# Nanobody replacements at the surface of a PemK-like protein

The target is a bacterial PemK-like protein.

Target sequence: MKNAGDVVLMPFPFTNLESSKKRPVLLLRKLDNSHDDWLVCMISSQLRQLDPDLDWVLSDSDPEFNNSGLKTSSVFRLSRIAVLDGSLLIGKLGEIPENQLSSLRHRIAD

Starting nanobody, numbered sequentially along the chain: DVQLQASGGGSVQAGGSLRLSCVASQNILTFNSMGWYRQVPGSQRERVALIAGDIIKYAGSVEGRFTISRDNAKNSIYLQMNNLKPEDSAVYYCRAAGSRIYWGQGTQVTVSS

Predicted structure:
Amino acid sequence: MKNAGDVVLMPFPFTNLESSKKRPVLLLRKLDNSHDDWLVCMISSQLRQLDPDLDWVLSDSDPEFNNSGLKTSSVFRLSRIAVLDGSLLIGKLGEIPENQLSSLRHRIAD
Amino acid sequence: DVQLQASGGGSVQAGGSLRLSCVASQNILTFNSMGWYRQVPGSQRERVALIAGDIIKYAGSVEGRFTISRDNAKNSIYLQMNNLKPEDSAVYYCRAAGSRIYWGQGTQVTVSS
């Protein structure tokens, strides 16, 4: 079962032609349509290309890090959102707190 | 804005073949996925085929008969429809998904028995 706030693995399809690669994403919201479409953002361990106004850094020293299922400090790239078909989900890694999810969703609404 | 132009529909007898084309107004590598959907009047659009990188998925009702493909140089995707059946009759829509969903106008496919 997929829920908003879940940190999940997806095959490639974002910005990389190498389709066998798995990438973590955050499920932001299920689209209100008859399909299994989800608004997601990419998660990357490369902290250098941060968008300071939109992106969110989850440090491996933060209390909520352990529940995320991520292996290292990571950037949630709210500047690079996408729509993905939920049938492409490979598995769940973890989740973020609901209050943090609400905060992130407000950022992208503007 | 992104524009998707679908074509190749028409009338064919059961057992026949058609090939749909969808041309995008921008480089299709910038999308996360593309696909074909179809709609019969009074029903919701249903996904027929999805292409995302080298991942391809089909609706069970068309698997083995339909083939989705992509030509990046022509900014196009295609749907080869073989062994067509009357229940395949529908308006077929091209879809692209990136930061949001984009739909083409649709092309009518009619299969007579």

All structures, and every gain, loss or lack of change in affinity, are computed rather than measured.

## The three CDRs

The first trial combines Leu50Ala in CDR2 with Arg100Phe in CDR3, and predicted affinity decreases sharply. In the starting design, Leu50 rests against target Asp85 and Leu88, while Arg100 only grazes target Val83. The variant has no reliable pose. Alanine may be too short to replace the leucine's packing, although either replacement could be responsible.

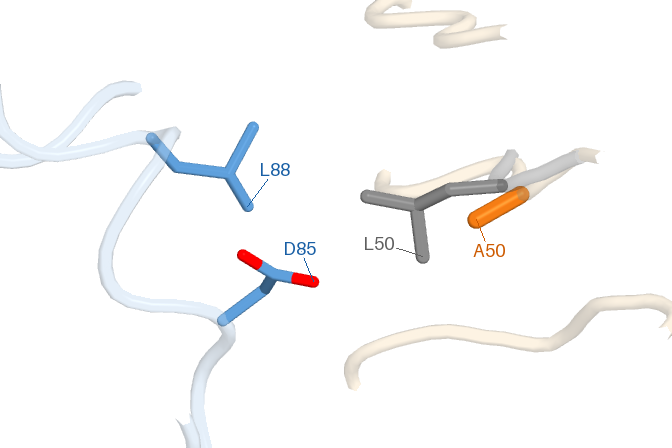
Leu50Ala laid onto the earlier pose beside target Asp85 and Leu88, with the old side chain gray, the new one orange and target residues blue. Dashes in these pictures mark polar contacts in a single prediction; the text counts only contacts that most of the models share.

With Asn32Ile in CDR1 and Asp54Ser in CDR2, predicted affinity increases. Asn32 lies against target Phe14 and Leu84; isoleucine keeps these neighbors and adds Ala82, plausibly suiting the nonpolar surface better than an amide. Ser54 gives up the aspartate's contact with target Ser19. Both replacements pass into the working design.

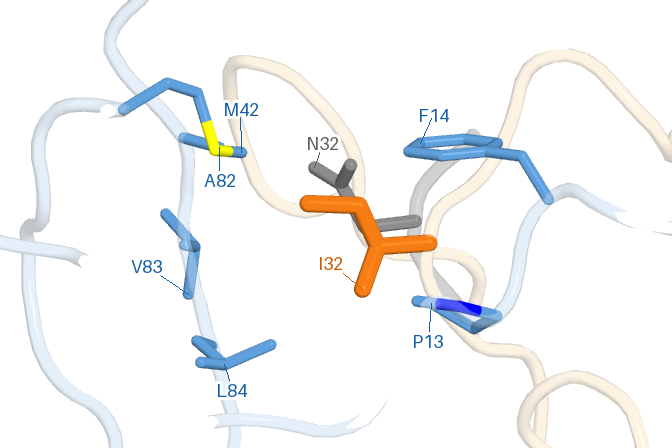
Asn32Ile near target Phe14, Ala82 and Leu84.

Gly98Phe and Ile101Val, both in CDR3, bring a large decrease in predicted affinity. Position 98 keeps its backbone hydrogen bond to target Val83, but the shorter Val101 touches Val83 without reaching Leu31 as isoleucine does. Binder Ile32 also leaves target Phe14, while binder Met34, Gly53 and Arg70 engage target Leu17. The bulky ring or the reduced packing may disturb the fit, and the pair is dropped.

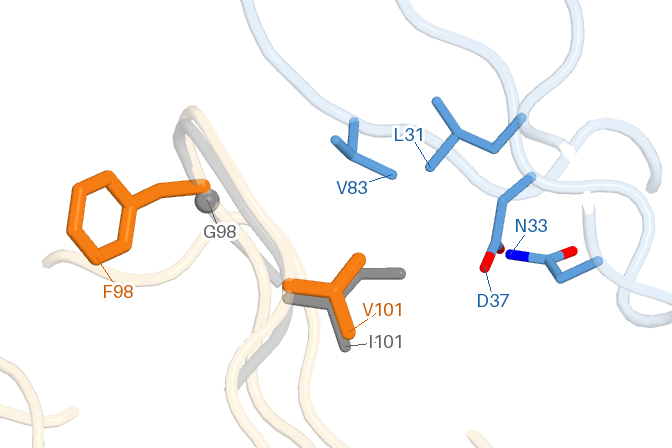
Gly98Phe and Ile101Val with target Leu31, Asp37 and Val83.

Predicted affinity increases when Leu29Glu in CDR1 accompanies Gly53Ser in CDR2. Leu29 only brushes target Phe14 and Asn16, whereas Glu29 packs against Phe14, which binder Ile32 now leaves. Ser53 extends the glycine's faint contact with target Pro13 to Phe12 and Thr15. These modest shifts do not clearly explain the gain. The working design takes both replacements.

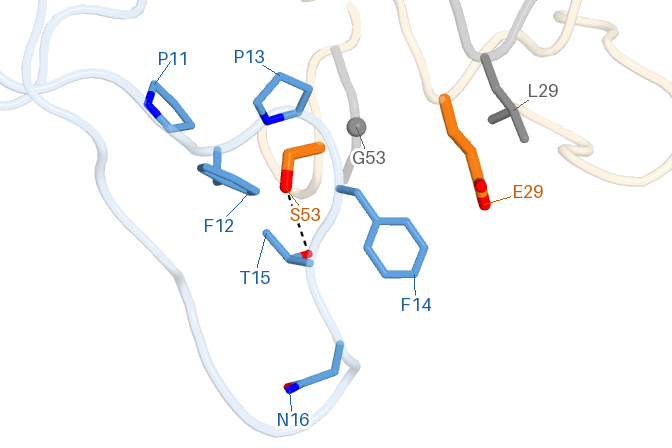
Leu29Glu and Gly53Ser along the target loop from Pro11 to Asn16.

## The Leu88 patch and the Val83 strand

Pairing Ala52Ile with Ile55Val in CDR2 decreases predicted affinity greatly. Both original residues sit against target Leu88, and Ile55 also meets Pro11. No dependable complex emerges, so crowding at 52 and poorer filling at 55 remain conjectures. The working design stands.

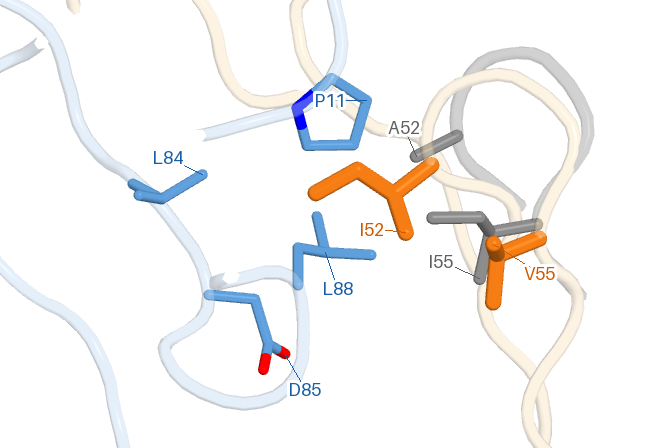
Ala52Ile and Ile55Val laid onto the earlier pose near target Pro11 and Leu88.

The next trial joins Gly98Arg to Ile101Val, and predicted affinity decreases steeply. The backbone bond from 98 and the packing from 101, both with target Val83, persist, and binder Ile51 gains contact with target Phe14. The contacts do not account for the loss, and neither replacement is kept.

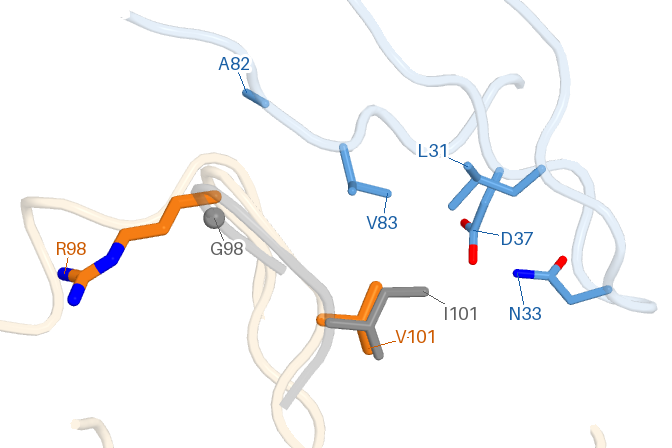
Gly98Arg and Ile101Val near target Leu31, Ala82 and Val83.

For Arg95Pro with Gly98Ala in CDR3, the decrease in predicted affinity is large. Arg95 forms a salt bridge with target Asp37, which proline cannot make, and proline also restricts the backbone leading toward Gly98 and its bond to target Val83. Without a trustworthy pose, the effects of proline and alanine are unresolved. Both are discarded.

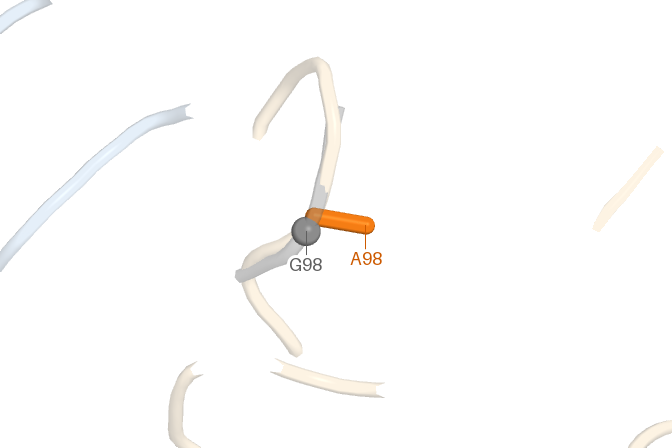
Gly98Ala laid onto the earlier pose, with no target residue close enough to be drawn.

Gly98Ser with Ser99Arg decreases predicted affinity. The backbone bond to target Val83 survives, and Arg99 leans on target Ile81, which the serine only skims. Elsewhere, binder Ser53 settles against target Pro13 and binder Glu29 loses target Phe14. Because the variants lacking Gly98 fare poorly even when its bond remains, the loop may need glycine's backbone freedom. The working design is unchanged.

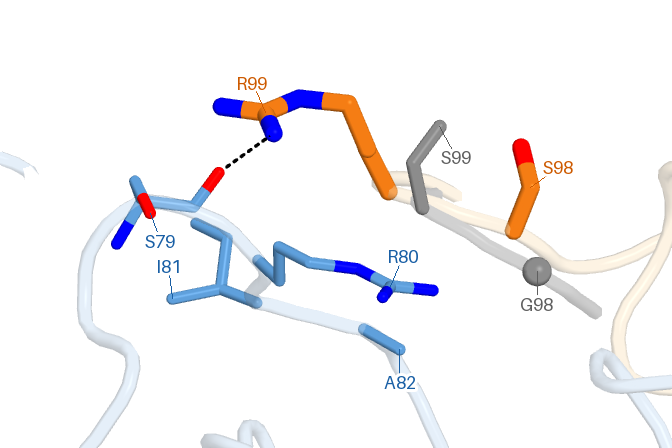
Gly98Ser and Ser99Arg beside target Arg80, Ile81 and Ala82.

Leu50Val and Ile101Val together produce a large decrease in predicted affinity. Val50 retains target Leu88 but loses Asp85, and binder Ile55 moves from target Leu88 to Ile90. Val101 still touches target Val83. As with alanine, a shorter residue at 50 may underfill this patch, but Val101 also appears in earlier steep losses. The pair is set aside.

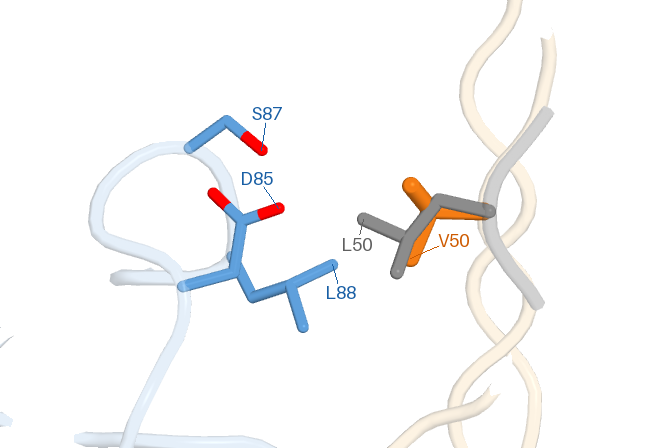
Leu50Val facing target Asp85, Ser87 and Leu88.

## CDR2 and the surface around Pro11 and Pro13

Predicted affinity decreases substantially with Ile55Leu and Lys57Leu in CDR2. Ile55 spans target Pro11 and Leu88, whereas leucine, the same size but differently branched, meets only Leu88. Leu57 preserves the contact with target Ser87 while removing a charge beside that polar residue. Shape at 55 or polarity at 57 could matter, and the original residues stay.

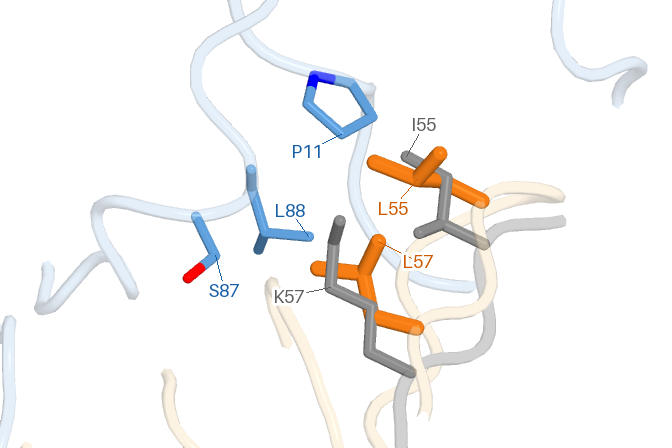
Ile55Leu and Lys57Leu with target Pro11, Ser87 and Leu88.

Combining Ser53Tyr with Gly98Ser decreases predicted affinity by a wide margin. Tyrosine turns the serine's light touch on the target loop into packing against Pro13, and Ser98 maintains the bond to target Val83, but binder Glu29 leaves target Phe14. The ring may be too bulky here, though Ser98 could share the cost. Neither is retained.

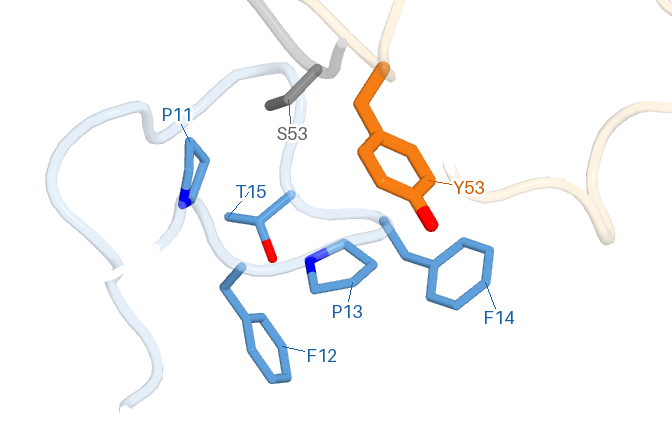
Ser53Tyr beside target Phe12, Pro13 and Thr15.

The reversal Ile32Asn, made with Ile55Val, gives a large decrease in predicted affinity. Ile32 by now lies against target Met10 and Ala82; asparagine instead meets Pro13 and Leu84 and hydrogen-bonds to the Val83 backbone. Val55 keeps target Pro11 and Leu88, while binder Ser53 gains target Pro13 and binder Glu29 loses target Phe14. The result fits a preference for nonpolar packing at 32, although valine at 55 is also suspect. Both isoleucines remain.

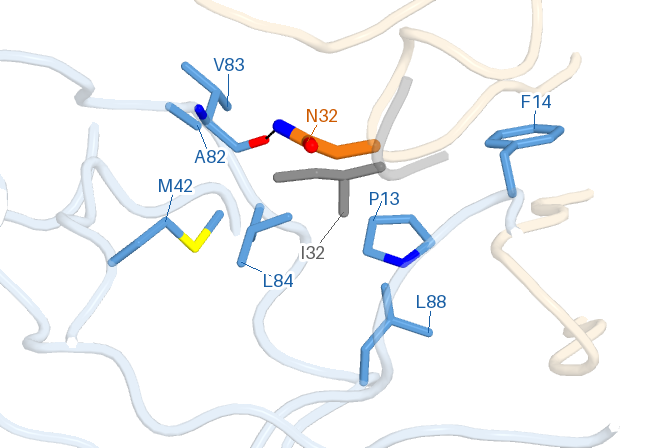
Ile32Asn among target Pro13, Ala82, Val83 and Leu84.

When Ser53Gly is paired with Lys57Ile, predicted affinity decreases sharply. The replacements remove the serine side chain near target Phe12, Pro13 and Thr15, and the lysine beside target Ser87. The pose is too uncertain to interpret, but this is another loss with a nonpolar residue at 57. The working design carries on unaltered.

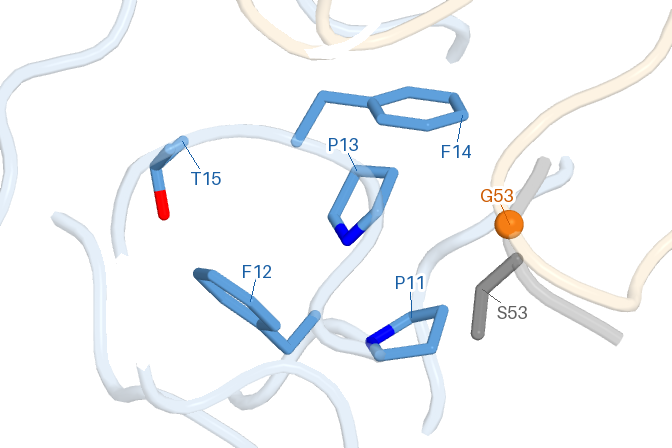
Ser53Gly near target Phe12, Pro13 and Thr15.

## The loop from Pro13 to Ser20

Ile28Asp in CDR1 and Ser54Gly in CDR2 increase predicted affinity. Neither residue at 28 holds a steady target contact, and Gly54 loses the serine's marginal one with target Ser20. The new contacts arise nearby: binder Thr30 packs against target Pro13, and binder Phe31 takes over target Phe14 from Glu29, adding a backbone-to-backbone hydrogen bond. The replacements may act indirectly, by letting the loops settle differently. Both enter the working design.

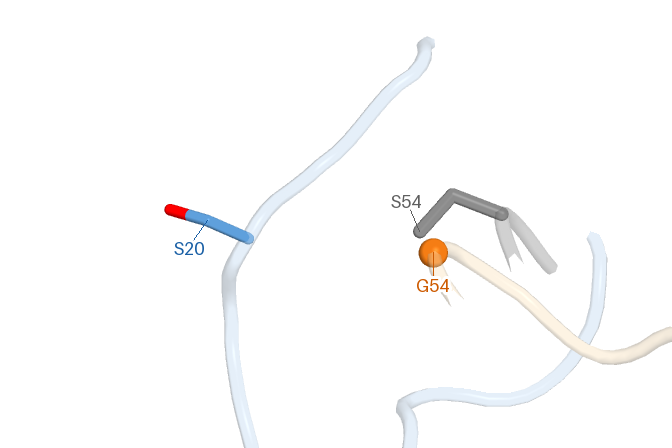
Ser54Gly next to target Ser20.

A large decrease in predicted affinity follows Ser53Met with Gly98Ser. In the working design, Ser53 now hydrogen-bonds to the backbone of target Ser19. Methionine instead spreads across target Pro11, Phe12, Pro13 and Ser20, and the pose shifts. Binder Thr30 trades target Pro13 for Leu17, binder Ile32 gains target Leu84, and binder Phe31 loses its hold on target Phe14. Ser98 still bonds to target Val83. The added bulk may displace better contacts, and the variant is not adopted.

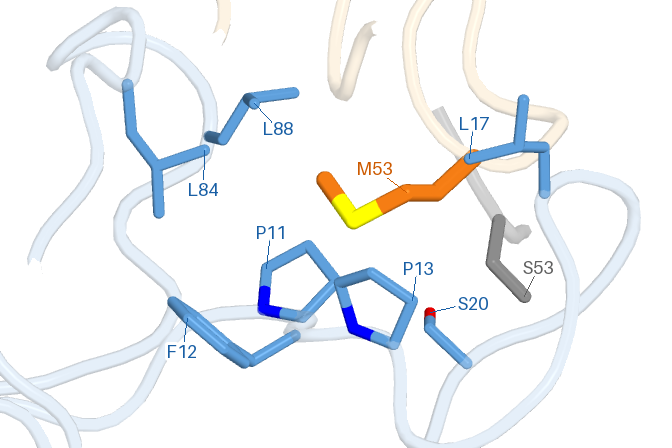
Ser53Met with target Pro11, Phe12, Pro13 and Ser20.

With Thr30Pro in CDR1 and Ile101Leu in CDR3, predicted affinity is essentially unchanged. Pro30 packs against target Pro13 as threonine does, and Leu101 preserves the contact with target Val83. Unlike valine, leucine keeps the isoleucine's volume, which may explain the tolerance. The working design keeps Thr30 and Ile101.

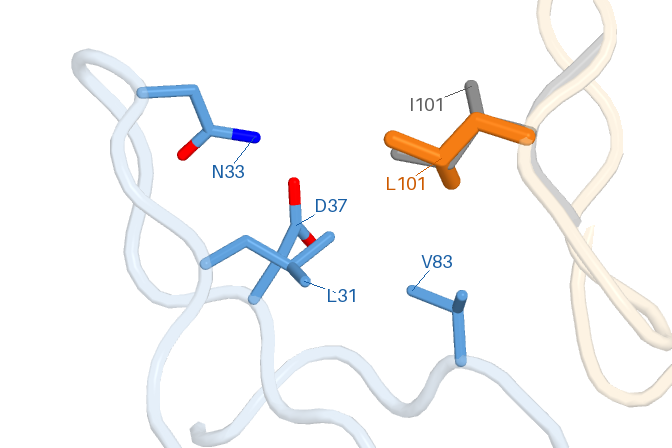
Ile101Leu near target Leu31, Asp37 and Val83.

## The interface as a whole

The best design carries Ile28Asp, Leu29Glu, Asn32Ile, Gly53Ser and Asp54Gly. Its predicted affinity is far above that of the start, and its interface is modelled with confidence.

Final sequence: DVQLQASGGGSVQAGGSLRLSCVASQNDETFISMGWYRQVPGSQRERVALIASGIIKYAGSVEGRFTISRDNAKNSIYLQMNNLKPEDSAVYYCRAAGSRIYWGQGTQVTVSS

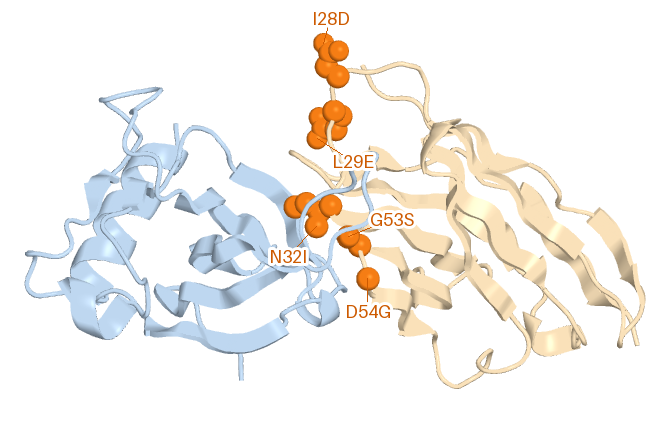
The final complex, with the target pale blue, the binder pale orange and side chains that differ from the start shown as orange spheres.

Every trial pairs replacements, so preferences at individual positions are inferences. The predictions favor close nonpolar packing: binder Ile32 against target Met10 and Pro13, Leu50, Ala52 and Ile55 around target Leu88, and isoleucine or leucine at 101 against target Val83. They favor backbone hydrogen bonds from binder Phe31 to target Phe14 and from Gly98 to target Val83, with a small polar serine at 53 reaching the backbone of target Ser19. Threonine or proline at 30 suits target Pro13, and glycine is well accommodated at 54.

The favored design also retains salt bridges from binder Arg47 to target Asp85 and from Arg95 to target Asp37. Binder Tyr37, Gln44 and Arg70 meet target His35, Ser34 and Phe14, respectively, although these framework positions, like Arg47, go untested. The predictions argue against shortening binder residues 50, 55 or 101, reshaping Ile55, adding bulk at 52 or 53, making Lys57 nonpolar, placing proline at 95, or giving Gly98 a side chain.